# Designing a helical minibinder against YcgJ

The binder covers a mostly helical surface of YcgJ, a putative bacterial methyltransferase. Aromatic and aliphatic side chains line this patch, with charged residues and loops around it. The 66-residue binder lays two helices across it.

Target sequence: MTKSLSQEHFGARARDYVQSKPHAQGKSLERLTALTEPQSGWQVLDVATGAGHVAYAFAPHVARVWATDITDEMLAIVREQAAERKLPNIRAAHAKAESLPFEDATFDLVTSRIAPHHFDSIADFLSETRRVLKPGGIFALVDNVVPEGAVGDYVNAFERFRDPSHLRAWDMAEWRAAISKAGLSVTHEEEIFKRMEFASWAQRHDANMQRFLRAMLIEATPAVREFLQPAADGSTFRLSEGLFIAKAP

Starting binder sequence: NKKEDDIEIIKYTLKMLKKILKYIEKMLDEEDFDEDDEEDKEFLEEMKKYAEEMIEYLKKKLKKRK

Modelled complex:
Amino acid sequence: MTKSLSQEHFGARARDYVQSKPHAQGKSLERLTALTEPQSGWQVLDVATGAGHVAYAFAPHVARVWATDITDEMLAIVREQAAERKLPNIRAAHAKAESLPFEDATFDLVTSRIAPHHFDSIADFLSETRRVLKPGGIFALVDNVVPEGAVGDYVNAFERFRDPSHLRAWDMAEWRAAISKAGLSVTHEEEIFKRMEFASWAQRHDANMQRFLRAMLIEATPAVREFLQPAADGSTFRLSEGLFIAKAP
Amino acid sequence: NKKEDDIEIIKYTLKMLKKILKYIEKMLDEEDFDEDDEEDKEFLEEMKKYAEEMIEYLKKKLKKRK
């Protein structure tokens, strides 16, 4: 079989997709900075920083931000952006979320935003987060969330077929339980809803795959549609992010 | 009620997974992948594996609800 234009976009967009998740960043980012009330003396760690937007938001208000990621390409972007933005207190470093290269009780604040659903072990990430936080330090988390039960299973399948790096989004109760199990005390949680445009969201896929994804959206059962709230023509739909603030004892 | 809603959701999810799996299997069988296509093939194989695992998971979940 000869390659099609859709097949070329399919492969290339997998890599581009990982690097081009820009748009929900504004609202949850604003909520993170407001709710943590950063202090000028703080040492901050942003785990799986990606393009670095959390680091850029906090750096003007704190003593230092460590921006970590497993991708050298992302770290290079962060270093370039920190220089362009004149934020000399940002340090970029390679790190796996599950094994952080920092000493115990180093940070006043640990953040992770729109990343944990890609991690190999959220439990290990949370354990490492607890370890590197100072007593009384803050953990601030944002990630995609789904409803409990069958609706959540459906939404996870919907997202996974669009994005193969999407392993599984958790529900709010799962996050609350896991954070508490790691020895962190949740002091705030909220859901932040976001409106997605189907065309841009699914553009990497060929016409047949887009047809399957659109069917999953507009032909879903009433309970699923209550969460996804698709427009009648399927041109837009709703997803959710969970935001948690927790403290180390 | 929620129990009947869950069963309906699981059944529809299974229906869509099976359709998508058939499509992926067709792509894998009909495409002549070479070294330049390795990323595309890996992508399709990961989606196939996911669909198979989720089908098994949901079949178990449906069986336990009966």

All structures and binding changes here are computed, and none has been checked by measurement. Each candidate adds mutations to the working design, the best binder up to that point, and is compared with it. Mutations always refer to the binder.

## The rim of the interface

F43M and Y57R, both in helix 2, are together predicted to be neutral. Methionine keeps the contact F43 makes with target P164 but loses target H205, while arginine gives up the tyrosine's contact with target D153. Neither ring appears essential, and the starting sequence remains the working design.

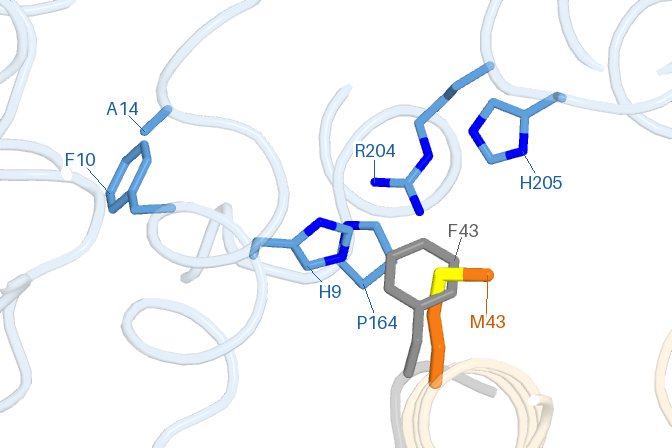
F43M near target P164 and H205, with the old side chain in gray, the new one in orange and target residues in blue. Here and below, any dashes link polar atoms that lie close in one sampled model; the text counts only contacts that most of the models share.

The candidate with Y12W and E30D in helix 1 and L58F in helix 2 underperforms in silico and is dropped. Y12 lies against target Y154 and hydrogen-bonds to target E219. Tryptophan touches both, reaches target A220, and hydrogen-bonds to Y154 and the E219 backbone. F58 meets target D153, which leucine only grazes, and position 30 stays off the target. The added contacts do not explain the decline.

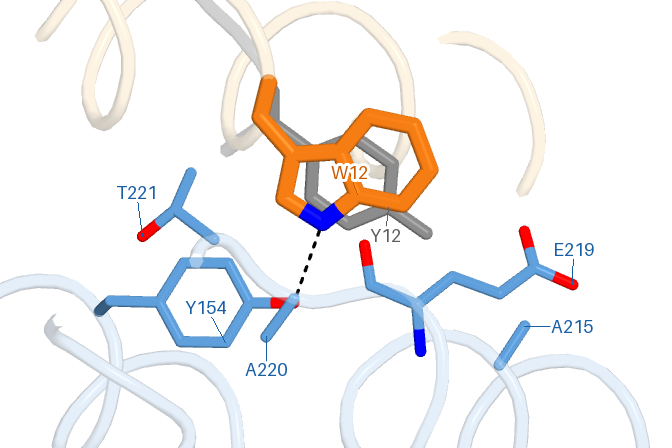
Y12W among target Y154, E219, A220 and T221.

## Helix 1 and the pocket around target Y154

With I9F in helix 1 and A51F in helix 2, the candidate is expected to be a much weaker binder and is discarded. Binder I9 normally nestles among target A150, Y154, T221 and V224, and A51 faces target F161. The variant cannot be placed reliably, but either new ring could crowd a space suited to a smaller side chain.

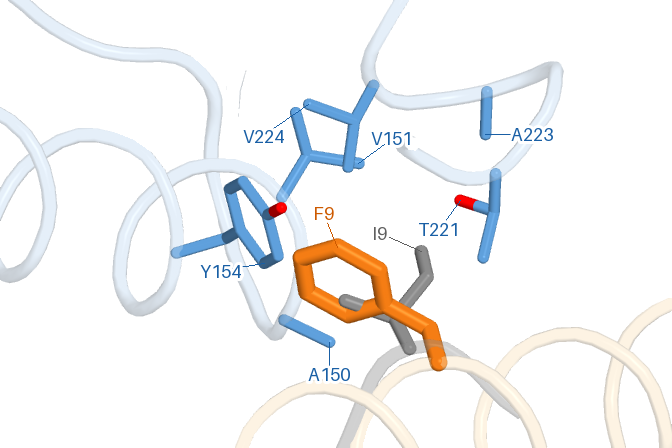
I9F overlaid on the working design's pose, near target A150, Y154, T221 and V224.

I9Y, M16V and L44R are predicted to impair binding severely and are not kept. Again the model finds no convincing complex. Tyrosine may overfill the I9 pocket, and valine may fall short of target F212 and M216, which M16 reaches from helix 1. L44, in helix 2, has no lasting target contact, though a charge there could disturb the binder's fold.

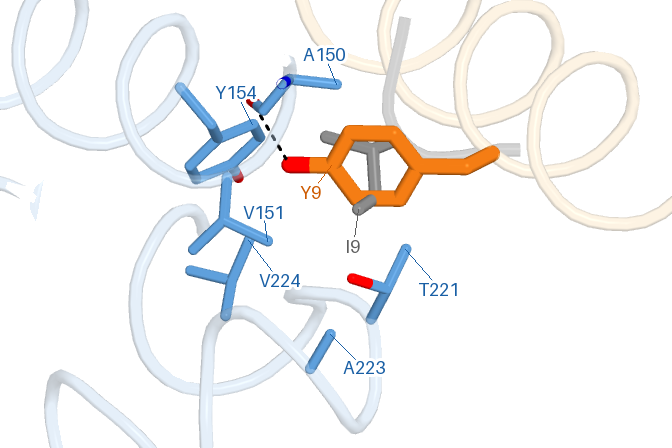
I9Y with target A150, V151, Y154, T221 and V224.

The helix 1 pair D6I and K19V is predicted to be strongly deleterious and is rejected. In the working design, D6 touches target A150 and K19 rests against target F212. The variant's placement is uncertain, so any explanation is tentative. Valine has less reach than lysine, and replacing two charged residues with beta-branched hydrophobic ones may unsettle the helix.

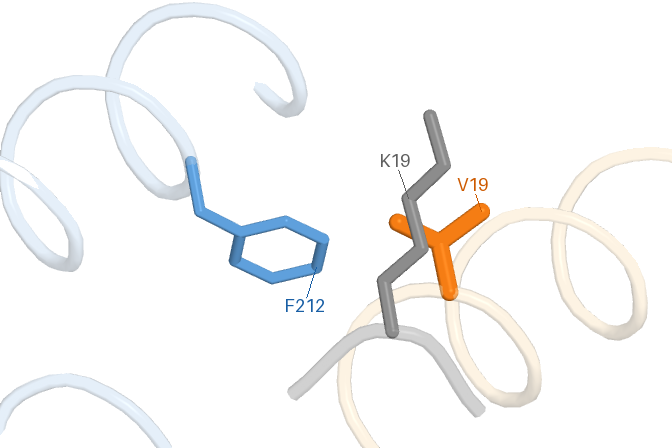
K19V beside target F212.

I10L in helix 1 with L58Y in helix 2 yields what is expected to be a weaker binder, so neither is retained. Position 10 loses its faint contact with target A150. Y58 hydrogen-bonds to the backbone of target D153, and binder Y12 to that of target A215. Both aromatic replacements of L58 accompany a decline, which suggests a poor fit, though neither is tested alone.

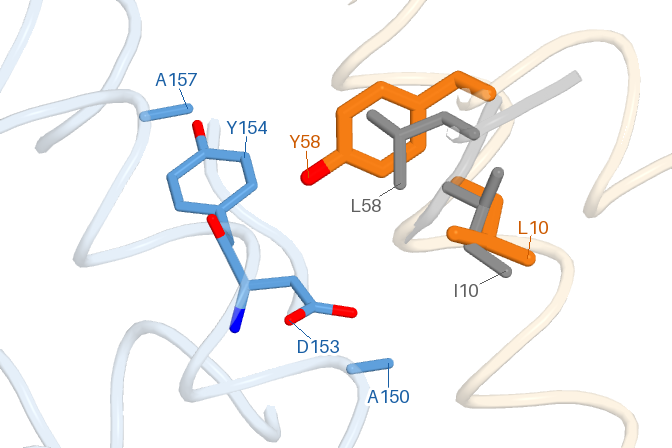
L58Y and I10L near target A150, D153, Y154 and A157.

## The edges near target P164 and F212

D32L, in the binder's connecting loop, and F43H are predicted to be neutral, leaving the working design unchanged. Position 32 is away from the target with either side chain. Histidine loses the contacts of F43 with target P164 and H205 at no apparent cost, further evidence that this position contributes little.

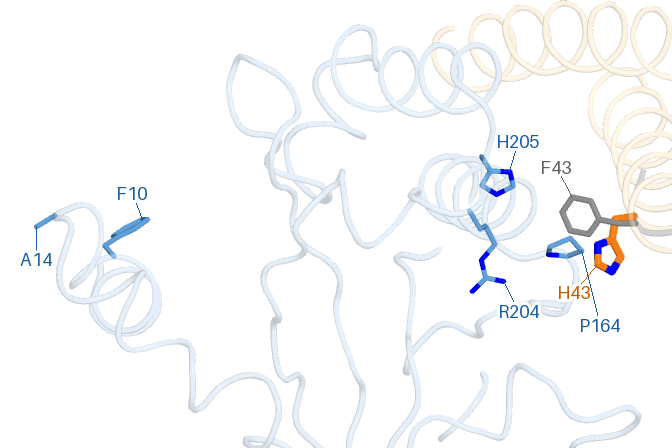
F43H near target F10, P164 and H205.

Combining M16F, K19L and F43M gives a candidate that outperforms the working design in silico and replaces it. F16 keeps target M216 and trades F212 for Y154, A215 and E219. L19 covers target F212 with a fully nonpolar side chain, and M43 stays against target P164. Nearby, binder I9 gains target V151 and binder K15 forms a salt bridge with target E219. Binder Y12 moves to target T221, losing Y154 and its hydrogen bond to E219. Since F43M was part of a neutral pair, better hydrophobic coverage by F16, L19 or both is the likelier source of the gain.

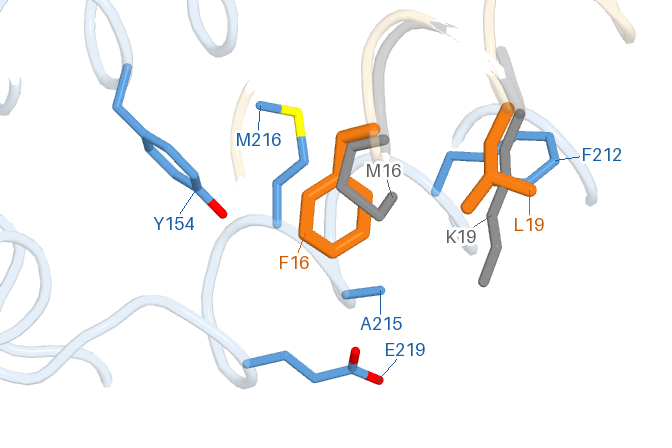
M16F and K19L against target Y154, F212, A215, M216 and E219.

## Aromatic and branched side chains across the central face

Y23L, M47V and Y50W are predicted to be highly deleterious and are set aside. No dependable complex emerges, so only the original contacts offer clues. Y23, in helix 1, hydrogen-bonds to target D206 and lies along N208, M209 and F212, and leucine cannot make that bond. In helix 2, M47 touches target F161 and P164, while Y50 covers target A157, R160 and F161. Shortening one and enlarging the other could spoil their fit.

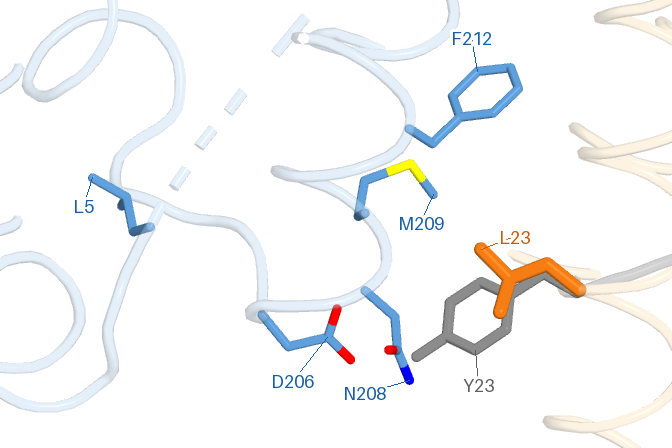
Y23L near target D206, N208, M209 and F212.

F16V with Y50L underperforms by a wide margin in silico and is not adopted. The binder's position is again unresolved. Both mutations remove rings from the interface, at target Y154 and M216 for position 16 and at target R160 and F161 for position 50. Smaller side chains plausibly leave gaps, consistent with the earlier valine at position 16.

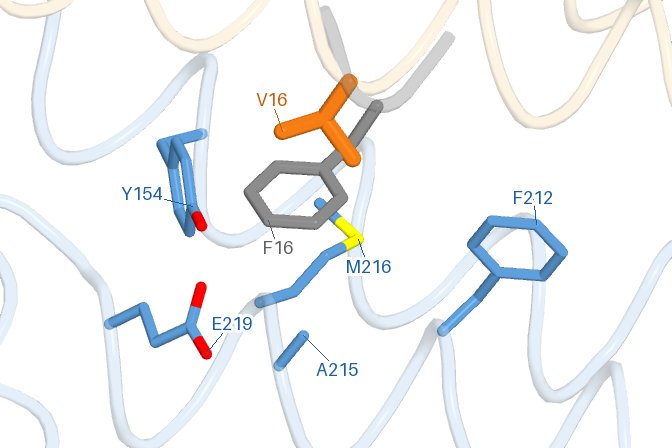
F16V with target Y154, F212, A215, M216 and E219.

The candidate carrying I9L and, in helix 2, D37E is expected to bind far more weakly and is dropped. L9 touches the same target residues as isoleucine, and E37 newly reaches target S6 and the backbone of target Q7. However, binder D6 loses target A150, F16 loses target E219, and M54 loses target D153. The pocket may need isoleucine's particular branching to seat the helix, although D37E could share the blame.

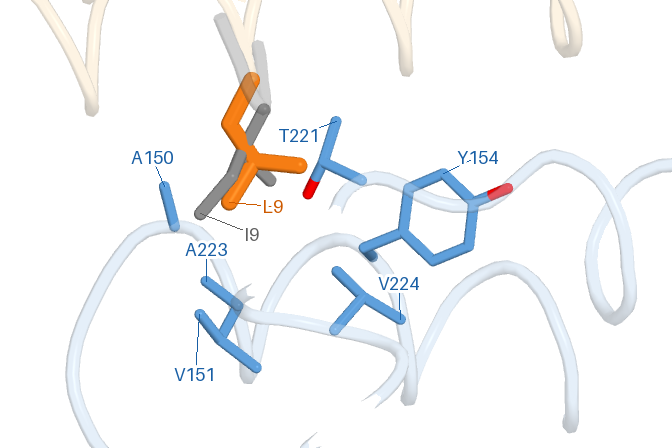
I9L among target A150, V151, Y154, T221 and V224.

I20F in helix 1 and E31F in the loop are predicted to be neutral overall and are not carried forward. F20 keeps the isoleucine's contacts with target F161, M209 and F212, and F31 finds target F10. The binder shifts, bringing F16 to target F212 and M47 to target R160, while Y23 loses its packing against target D206, N208 and F212. Gains and losses may cancel.

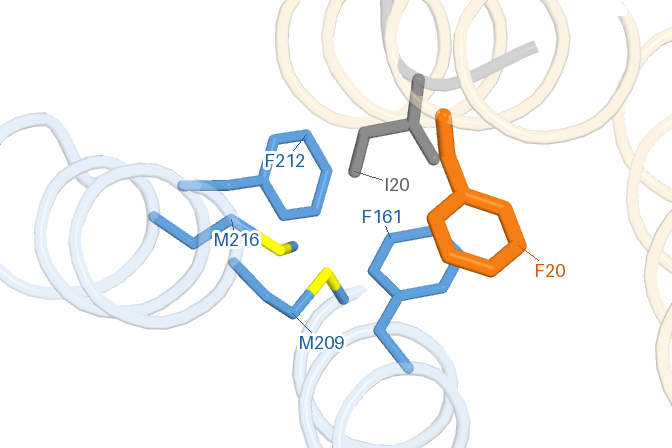
I20F against target F161, M209, F212 and M216.

## Acidic residues at the periphery

E8D in helix 1, with D37L and D40S in helix 2, is predicted to leave binding about unchanged, and the working design stands. The shorter D8 only brushes target T221, which glutamate contacts more fully. Positions 37 and 40 make no persistent target contact before or after, so their charges seem dispensable.

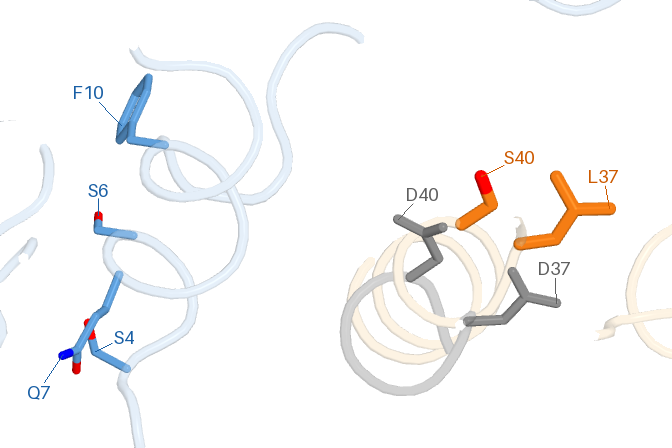
D40S and D37L near target S4, S6, Q7 and F10.

## The helices along target Y154, R160 and M209

T13F and Y23N, both in helix 1, are predicted to impair binding greatly and are rejected. F13 extends from target Y154 to D153 and A157, but binder I9 loses target V151 and Y154, and E8 loses target T221. N23 retains only target F212, giving up the hydrogen bond to D206 and the rest of the tyrosine's footprint. New contacts elsewhere, including binder M47 with target M209, evidently do not compensate. The larger residue may displace the helix while the smaller one weakens its hold.

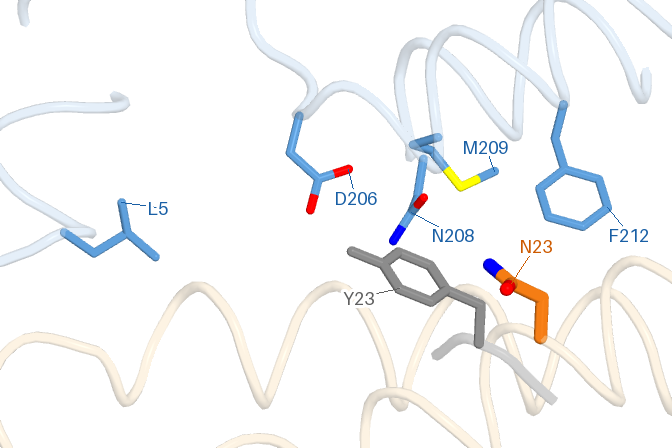
Y23N near target D206, N208, M209 and F212.

I20L with L44T makes what is expected to be a much weaker binder, and both are discarded. L20 keeps target F161 and F212 but loses M209. Binder F16 gains target F212, while L19 and Y23 both lose it, and Y23 also loses its packing against target D206. Because the neutral F20 variant keeps M209, that contact may matter. T44 stays off the target, but may weaken helix 2 or the binder's core.

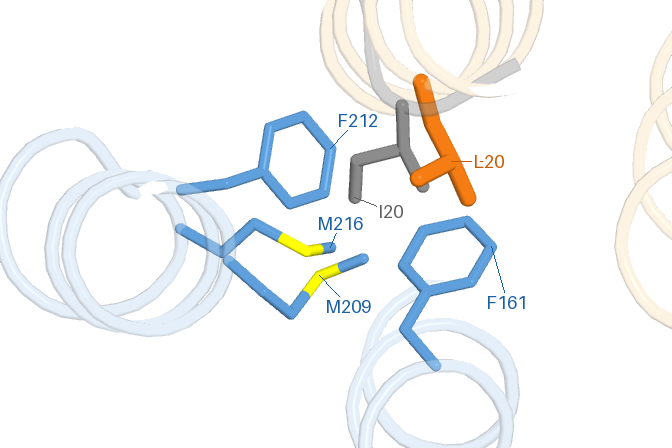
I20L with target F161, M209, F212 and M216.

Y12V and E46S are predicted to improve binding, and this candidate becomes the working design. V12 keeps target T221 and restores contact with target Y154. In helix 2, S46 hydrogen-bonds to target R160, which glutamate scarcely reaches. A compact residue may fit better beside binder F16, and serine may be better placed for the arginine, but their contributions cannot be separated.

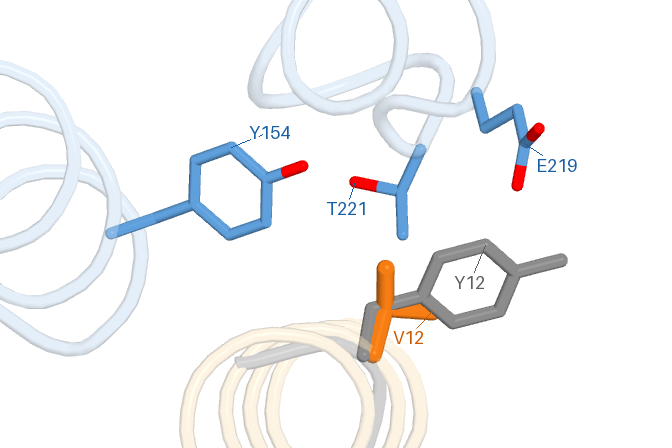
Y12V beside target Y154, E219 and T221.

The combination of D6F, T13I and M47W underperforms in silico and is not kept. F6 still touches target A150, and I13 adds target D153 to Y154. W47 keeps target F161 and P164, adds target F10, H205 and M209, and hydrogen-bonds to the backbone of target R160. Meanwhile, binder F16 loses target Y154, A51 loses target F161, and M54 loses target D153. The added bulk may hold neighboring residues away from the surface.

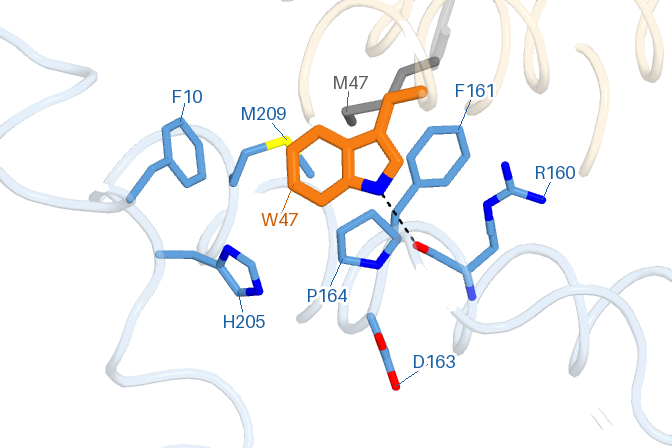
M47W among target F10, R160, F161, P164, H205 and M209.

## The resulting complex

The best design carries Y12V, M16F, K19L, F43M and E46S. It is expected to be a much stronger binder than the starting sequence, and its interface is modelled with confidence.

Final binder sequence: NKKEDDIEIIKVTLKFLKLILKYIEKMLDEEDFDEDDEEDKEMLESMKKYAEEMIEYLKKKLKKRK

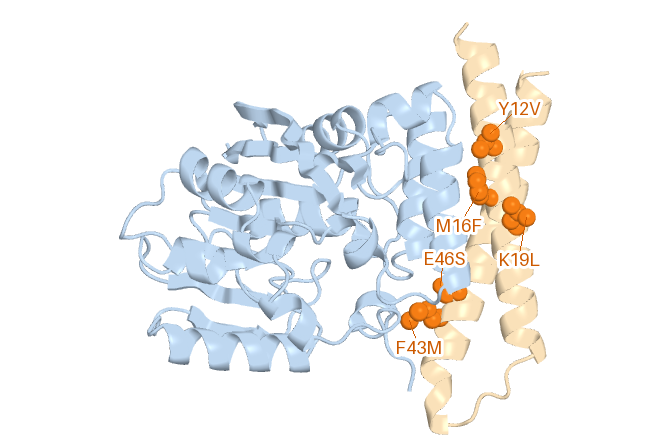
The final complex, with the target in pale blue, the binder in pale orange and side chains changed from the start as orange spheres.

## What the YcgJ surface favors

Most of these preferences are inferred from grouped mutations. The predictions favor a closely fitted hydrophobic stripe along binder helix 1: isoleucine at 9 in the pocket by target Y154, compact valine at 12, phenylalanine at 16 against target M216, and leucine at 19 over target F212. Position 20 suits isoleucine or phenylalanine, which reach target M209, and position 23 suits tyrosine, which combines a broad ring with a hydrogen bond to target D206.

On helix 2, the predictions favor keeping M47, Y50 and A51 around target F161. Polar contacts border this core, pairing binder K15 with target E219, S46 with target R160, and K61 with target D153. Positions 32, 40, 43 and 57 appear tolerant.

The predictions argue against replacing I9, Y23 or Y50, putting valine at 16 or 19, and adding bulk at 13, 47, 51 or 58. Changing L44 also looks risky, even though it lies off the target. Extra contacts from a large side chain are a poor guide, especially when its neighbors lose theirs.